# Nanobody variants against glycine cleavage system protein H

The target was glycine cleavage system protein H from Crossiella, possibly a single domain of it.

Target sequence: MFVGHQTLRFTRDHTWVRLQGDTLRVGLTEVLTGGLTGLVEVGLPPLGGALHLLAPCGFLATRTWFGDLFTPAAGLVSERNELLFEDPGLVVRDPYESGWLFELRHTGDPLAGTLDGADYLELVSQVL

Starting nanobody, numbered sequentially rather than by an antibody scheme: EVQLVESGGGLVQAGGSLRLSCVASGINLKNRRIAWYRQPPGNERDWVATIDDGDTEDADSVKGRFTVSRDNAKNTLYLQMNSLEPEDTATYYCWDGFVFIWGQGTLVTVSS

Here is the predicted structure of the unmutated complex.
Amino acid sequence: MFVGHQTLRFTRDHTWVRLQGDTLRVGLTEVLTGGLTGLVEVGLPPLGGALHLLAPCGFLATRTWFGDLFTPAAGLVSERNELLFEDPGLVVRDPYESGWLFELRHTGDPLAGTLDGADYLELVSQVL
Amino acid sequence: EVQLVESGGGLVQAGGSLRLSCVASGINLKNRRIAWYRQPPGNERDWVATIDDGDTEDADSVKGRFTVSRDNAKNTLYLQMNSLEPEDTATYYCWDGFVFIWGQGTLVTVSS
């Protein structure tokens, strides 16, 4: 749906990223969240925590499934959406706005390896 | 149909080695971030190691002892486990987050 947003970039981990100055806001695409029936918990990285591209930084849990979150870019966590601690369903109901996950102050090129909406949708359609 | 199938688990004495395999079908492991996880008996699933292209990262608990690698021609991910300890006893899984699938797991038991 909104993966065609011109200001959003996307990853193969089904994250979207929105760059604003030296911060990057991160959330999940509807491709992932559309399959999260009964989401009961979202684990977010701690404020000030250092995030590394290949290590998990959080998690998603339903009654029957779980998966780790991975950051789209290296950096330090500057904000996190603490509304998700009491209302994890917000991730599913409004993934591109109020359902965002965390923000980070990135290092290097935060958009390296990201996809625009058209390329992301094409990739998803070829497998999923 | 996309599948990940782990193998190579078994019983090994402390200090020993095992090599686990994760064979993929329906997807190409090349250019993917794939990870190994493990679930000790009665505990939650823990991240072990990730590979993405030529880059790897390992959990602190296995650093220096486990090596993740990939053979693109065989569409297979490997986990070489050396200097095994009883605390490494677990069912080991591979994970592909793009298609949201886990393998079935392979059991590793390390005896003291």

All structures and binding effects described here were predicted by computer, and none was measured in an experiment.

Variant 1. Phe98Leu, in the binder's CDR3, left predicted binding about the same. The phenylalanine had rested against target Arg12, His14, Leu123, Val124 and Val127. Leucine gave up the packing with His14 and Val124 but kept the rest, along with a backbone hydrogen bond to His14, so a smaller hydrophobic side chain seemed sufficient. The starting design remained the running best.

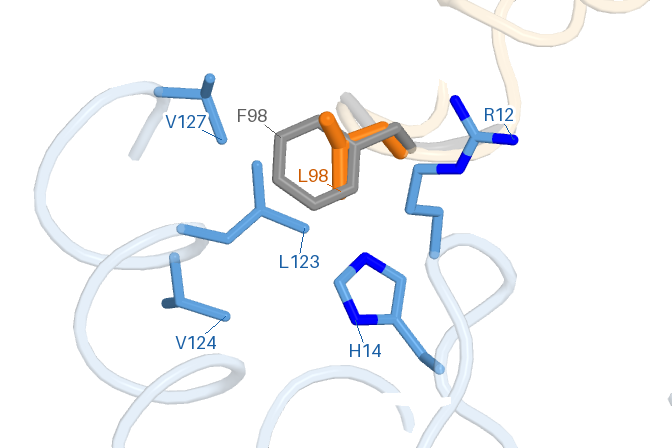
Phe98Leu near target Arg12, His14, Leu123, Val124 and Val127, with the old side chain in gray, the new one in orange and target residues in blue. These views use one predicted model apiece and draw its polar contacts as dashes; some don't hold up in repeat predictions, and the text doesn't count them.

Variant 2. With Glu57Asn in CDR2, computed binding went up. The glutamate had only leaned on target Leu54. Asparagine kept that contact and added a hydrogen bond to the backbone of target Leu53, while binder Arg33 also reached Leu54. A neutral side chain may have suited this leucine-bearing loop better than a carboxylate, which is costly to shield from water. This variant became the running best.

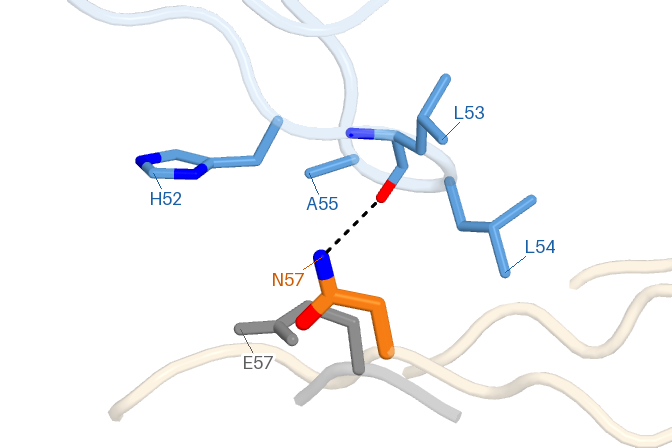
Glu57Asn beside target His52, Leu53, Leu54 and Ala55.

Variant 3. Phe100Leu in CDR3 made little difference to the modelled interface. The ring had touched target His14 and Leu32, and leucine held on to Leu32 while exchanging His14 for Trp65. One nonpolar contact apparently stood in for another, and the swap was not kept.

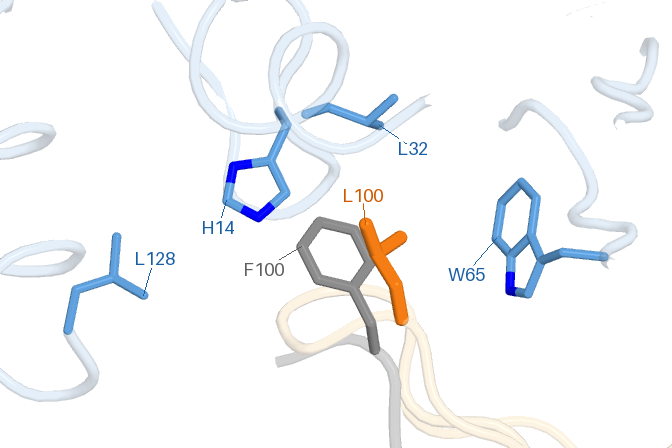
Phe100Leu with target His14, Leu32, Trp65 and Leu128.

Variant 4. After Val99Phe in CDR3, computed binding held level. Valine had met Val127 and Leu128 at the target's C-terminus, whereas the larger ring met only Val127, and neighboring binder Phe98 lost touch with target Val124. The extra bulk brought no new partner, and the running best stood.

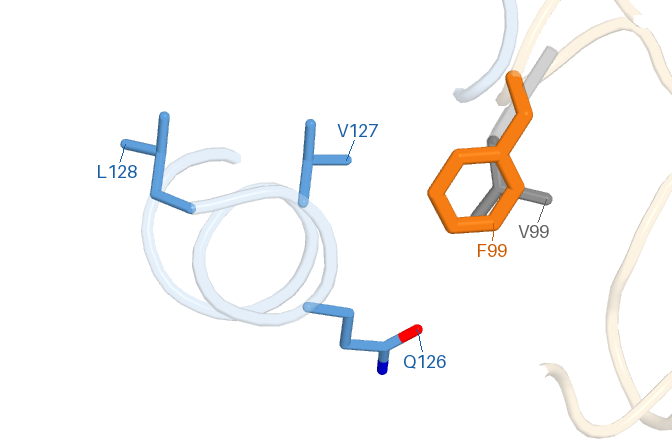
Val99Phe next to target Gln126, Val127 and Leu128.

Variant 5. Thr50Tyr in CDR2 was predicted to bind far more weakly. Threonine had both nestled against target Leu54 and hydrogen-bonded to its backbone. Tyrosine kept the packing and reached target Phe70, but lost the hydrogen bond. Around it, binder Asn57 shifted its hydrogen bond from the backbone of target Leu53 to that of Leu54, and binder Arg33 came away from Leu54. The ring was probably too large for a spot where a short hydroxyl side chain had fitted closely. The swap was discarded.

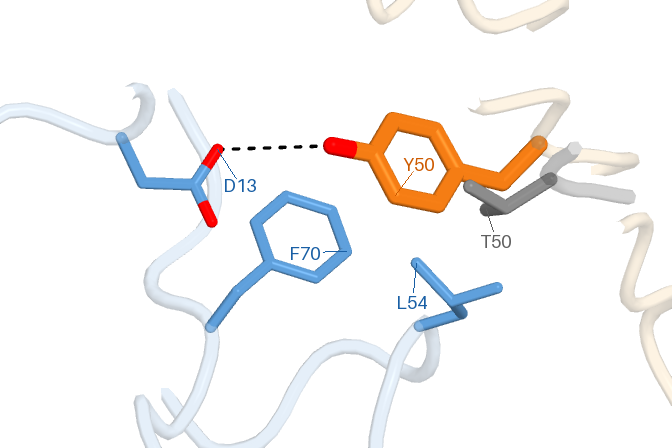
Thr50Tyr among target Asp13, Leu54 and Phe70.

Variant 6. Asn57Tyr in CDR2 was predicted to bind about as tightly as the running best. The hydrogen bond to the target's Leu53 backbone disappeared, and the ring lay along target His52, Leu54 and Ala55. Binder Arg33 lost its contact with target Leu54, as did binder Val99 with target Val127. Broader packing may have offset these losses, suggesting that the hydrogen bond was replaceable. Asn57 stayed.

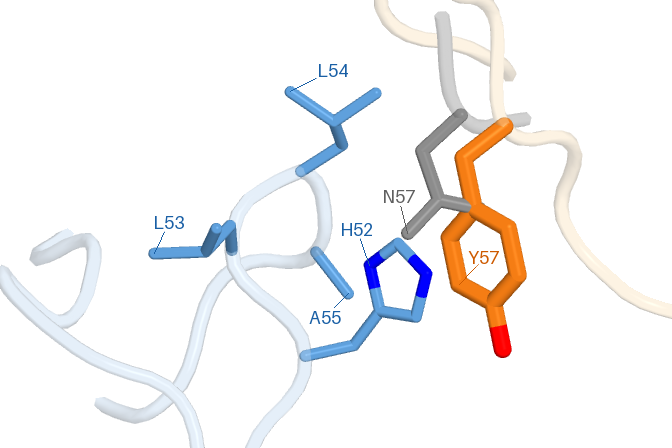
Asn57Tyr along target His52, Leu53, Leu54 and Ala55.

Variant 7. On making Arg32Ser in CDR1, the modelled interface improved. The binder's arginine had placed a positive charge close to target Arg12. Serine made no lasting contact itself, but binder Asp52 now formed a salt bridge with Arg12, while binder Phe98 stopped touching that residue. The likely benefit was relief of repulsion, leaving Arg12 free to pair with an opposite charge. This became the running best, with Asn57 retained.

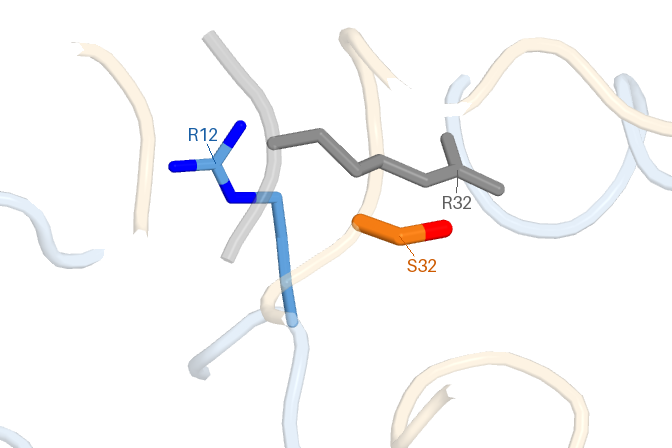
Arg32Ser near target Arg12.

Variant 8. Arg33Met in CDR1 was predicted to bind more tightly. Arginine had lain against target Asp13, Leu54 and Phe70 and formed a salt bridge with Asp13. Methionine kept all three neighbors without the bridge, and binder Trp95 moved its contact from target Trp65 to Phe70. Between a leucine and a phenylalanine, burying a charge may have cost more than the ion pair returned. Met33 joined Ser32 and Asn57 in the running best.

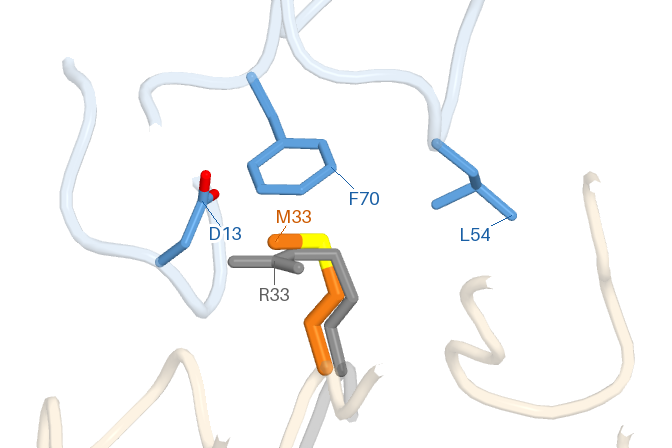
Arg33Met among target Asp13, Leu54 and Phe70.

Variant 9. Phe100Leu, repeated on this newer background, left computed binding essentially unchanged. Phenylalanine had been touching target His14 and Leu32, with a backbone hydrogen bond to Trp65. Leucine retained only Leu32. The contacts did not explain why these losses cost so little, though Leu32 was the partner preserved on both backgrounds. Phe100 was retained.

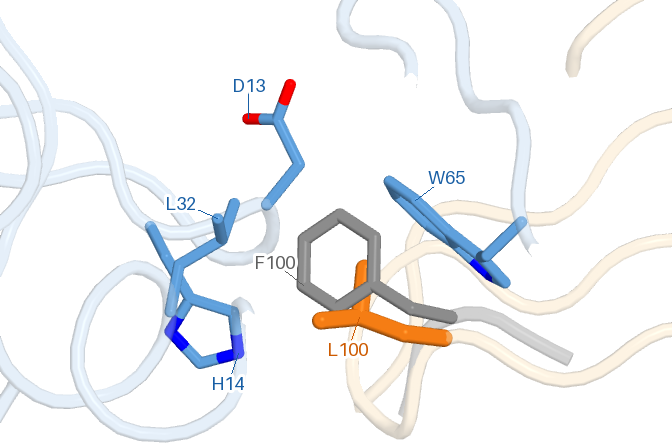
Phe100Leu with target Asp13, His14, Leu32 and Trp65.

Variant 10. Phe98Leu was also tried again, and the modelled interface neither improved nor deteriorated appreciably. Leucine preserved the backbone hydrogen bond to target His14 and the contacts with Leu123 and Val127, but no longer pressed against His14 or Val124. Binder Val99 gained a contact with target Val127, and binder Asn31 lost its hydrogen bond to target Gln126. The preserved contacts may have been the ones that mattered most. The running best did not change.

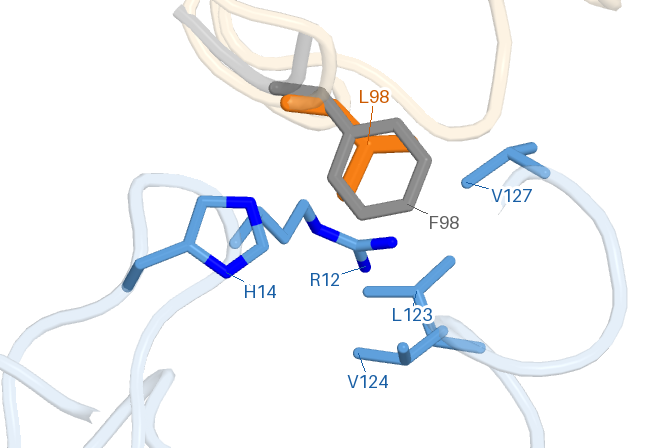
Phe98Leu near target Arg12, His14, Leu123, Val124 and Val127.

Variant 11. For Asp52Leu in CDR2, predicted binding stayed roughly where it was. Aspartate had formed the salt bridge with target Arg12 and touched Leu54, and leucine made nonpolar contact with both. The bridge thus appeared dispensable, hinting that Arg32Ser had helped mainly by removing a like charge. Asp52 stayed in the binder.

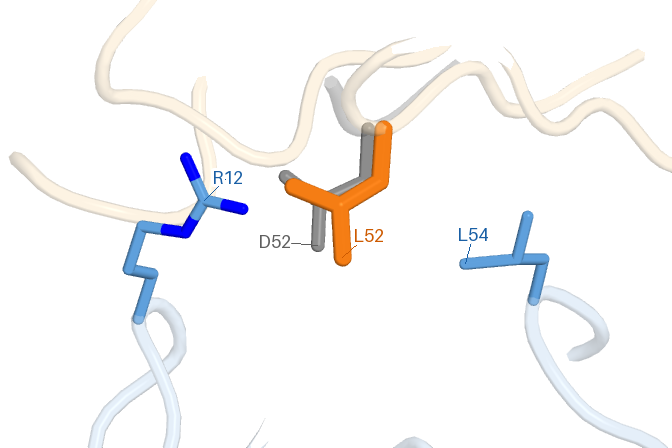
Asp52Leu with target Arg12 and Leu54.

Variant 12. Gly97Ala in CDR3 had no clear effect on computed binding. Glycine had only grazed target Arg12, Asp13 and His14, and the added methyl group settled against Asp13. There seemed to be room for it but little to gain from a methyl beside an acidic residue. It was not carried forward.

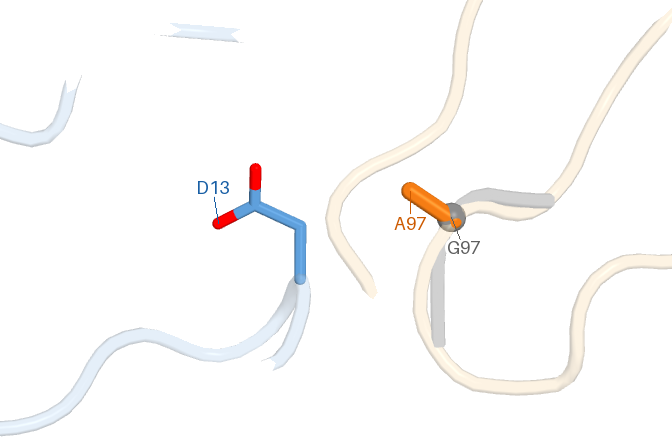
Gly97Ala beside target Asp13.

Variant 13. Met33Leu in CDR1 was predicted to bind much like the running best. The branched leucine still met target Asp13 and Phe70 but lost methionine's contact with Leu54. This fitted the idea that an uncharged, hydrophobic side chain mattered more here than its exact shape. Met33 was kept.

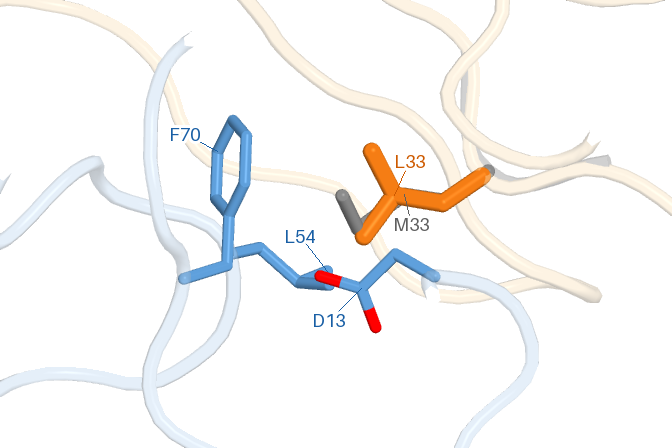
Met33Leu among target Asp13, Leu54 and Phe70.

Variant 14. With Asp55Ser in CDR2, the modelled interface was about as good as before. Both side chains merely brushed target Leu54. Elsewhere, binder Met33 lost its Leu54 contact and binder Trp95 returned from target Phe70 to Trp65. A charge at this edge of the interface seemed to matter little, and the swap was dropped.

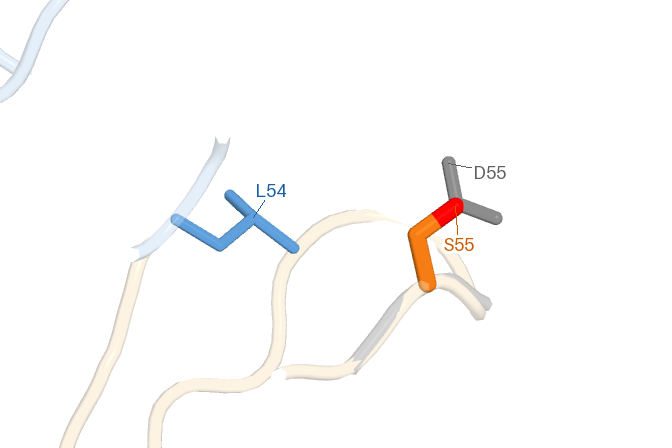
Asp55Ser near target Leu54.

Variant 15. Asn31Leu in CDR1 moved computed binding neither clearly up nor down. Asparagine had touched target Leu123 and hydrogen-bonded to Gln126. Leucine rested on both helix residues and made a backbone hydrogen bond to target Arg12, apparently an even exchange for the lost polar contact. The running best kept Asn31.

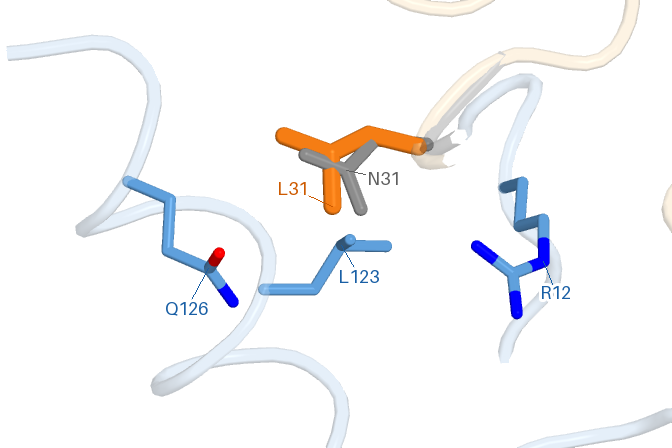
Asn31Leu with target Arg12, Leu123 and Gln126.

Variant 16. Phe98Tyr in CDR3 brought no real change in predicted binding. Tyrosine kept the backbone hydrogen bond to target His14 and the packing with His14, Leu123 and Val127. It lost Val124 and added a hydrogen bond to the backbone of Leu123. That bond may only have repaid the cost of bringing a hydroxyl into a nonpolar patch. Phe98 remained.

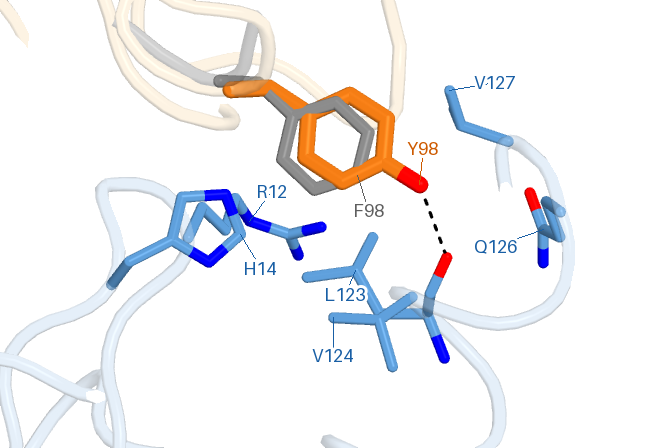
Phe98Tyr near target Arg12, His14, Leu123, Val124, Gln126 and Val127.

Variant 17. Computed binding for Asp55Thr in CDR2 was on a par with the running best. Threonine made firmer contact with target Leu54 than the glancing aspartate had, but this peripheral addition was presumably too small to count. The swap was not adopted.

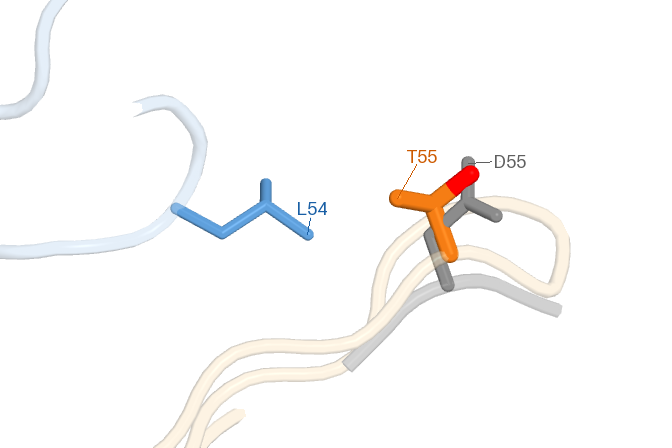
Asp55Thr near target Leu54.

Variant 18. Asp53Asn in CDR2 left the modelled interface much as it was. Acid and amide alike sat at the fringe of target Arg12. With no close ion pair to break, removing the charge probably cost little. The binder kept Asp53.

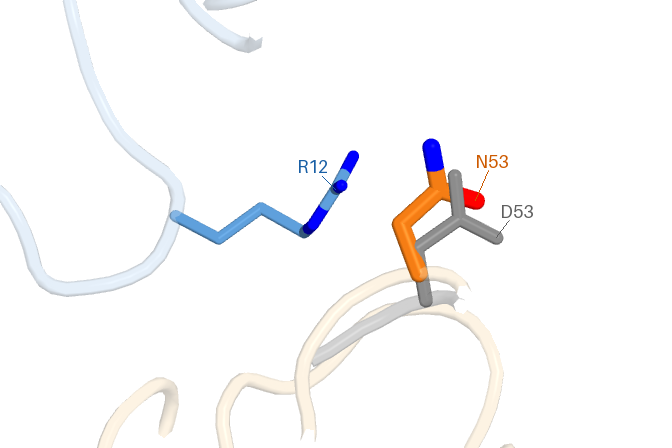
Asp53Asn near target Arg12.

Variant 19. Phe100Tyr in CDR3 was predicted to bind about equally well. Tyrosine kept the contacts with target His14 and Leu32, added packing against Asp13 and Trp65, and hydrogen-bonded to the backbone of Asp13. The backbone hydrogen bond to Trp65 was lost, which may have cancelled the gains. The running best was unchanged.

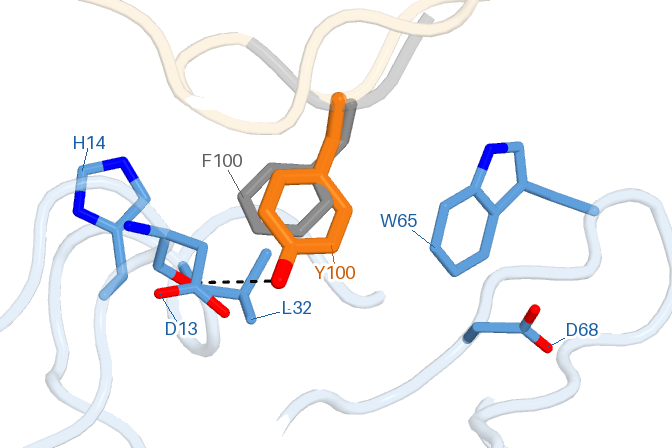
Phe100Tyr with target Asp13, His14, Leu32, Trp65 and Asp68.

The best design overall was variant 8, carrying Arg32Ser + Arg33Met + Glu57Asn. It was predicted to bind far more tightly than the starting nanobody, and its interface was modelled with confidence.

Final sequence: EVQLVESGGGLVQAGGSLRLSCVASGINLKNSMIAWYRQPPGNERDWVATIDDGDTNDADSVKGRFTVSRDNAKNTLYLQMNSLEPEDTATYYCWDGFVFIWGQGTLVTVSS

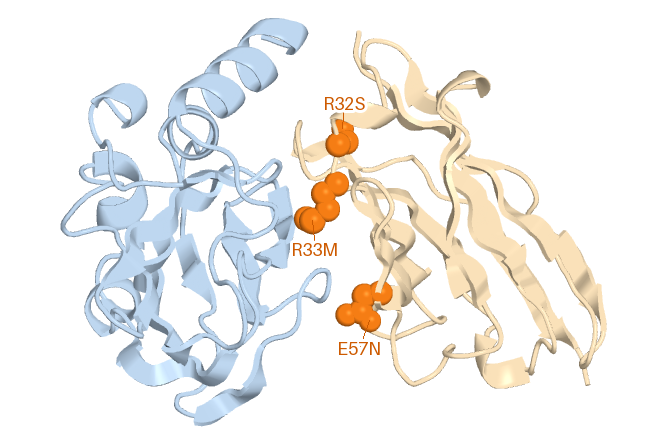
The whole final complex, with the target in pale blue, the binder in pale orange and the side chains that differ from the start as orange spheres.

Against this target, the predictions favored uncharged side chains at binder positions 32, 33 and 57. Serine at 32 avoided a like charge next to target Arg12. Methionine or leucine at 33 suited the site beside target Asp13 and Phe70, even at the price of a salt bridge. At 57, either a hydrogen-bonding asparagine or a broadly packing tyrosine served along the target's Leu54 loop. They also favored keeping the small threonine at 50, bonded to the backbone of target Leu54.

In CDR3, the models accepted phenylalanine, leucine or tyrosine both at 98, against target Leu123 and Val127, and at 100, against target Leu32. The final interface also included binder Tyr37 hydrogen-bonded to target Asp68, Trp47 against target Ala55 and Pro56, Trp95 against target Phe70, and Trp102 bonded to the backbone of target Phe66, although none of these was varied. Binder positions 31, 52, 53, 55, 97 and 99 tolerated the swaps tried without gain. The choices the predictions disfavored were arginine at 32 or 33, glutamate at 57 and, most strongly, a bulky tyrosine at 50.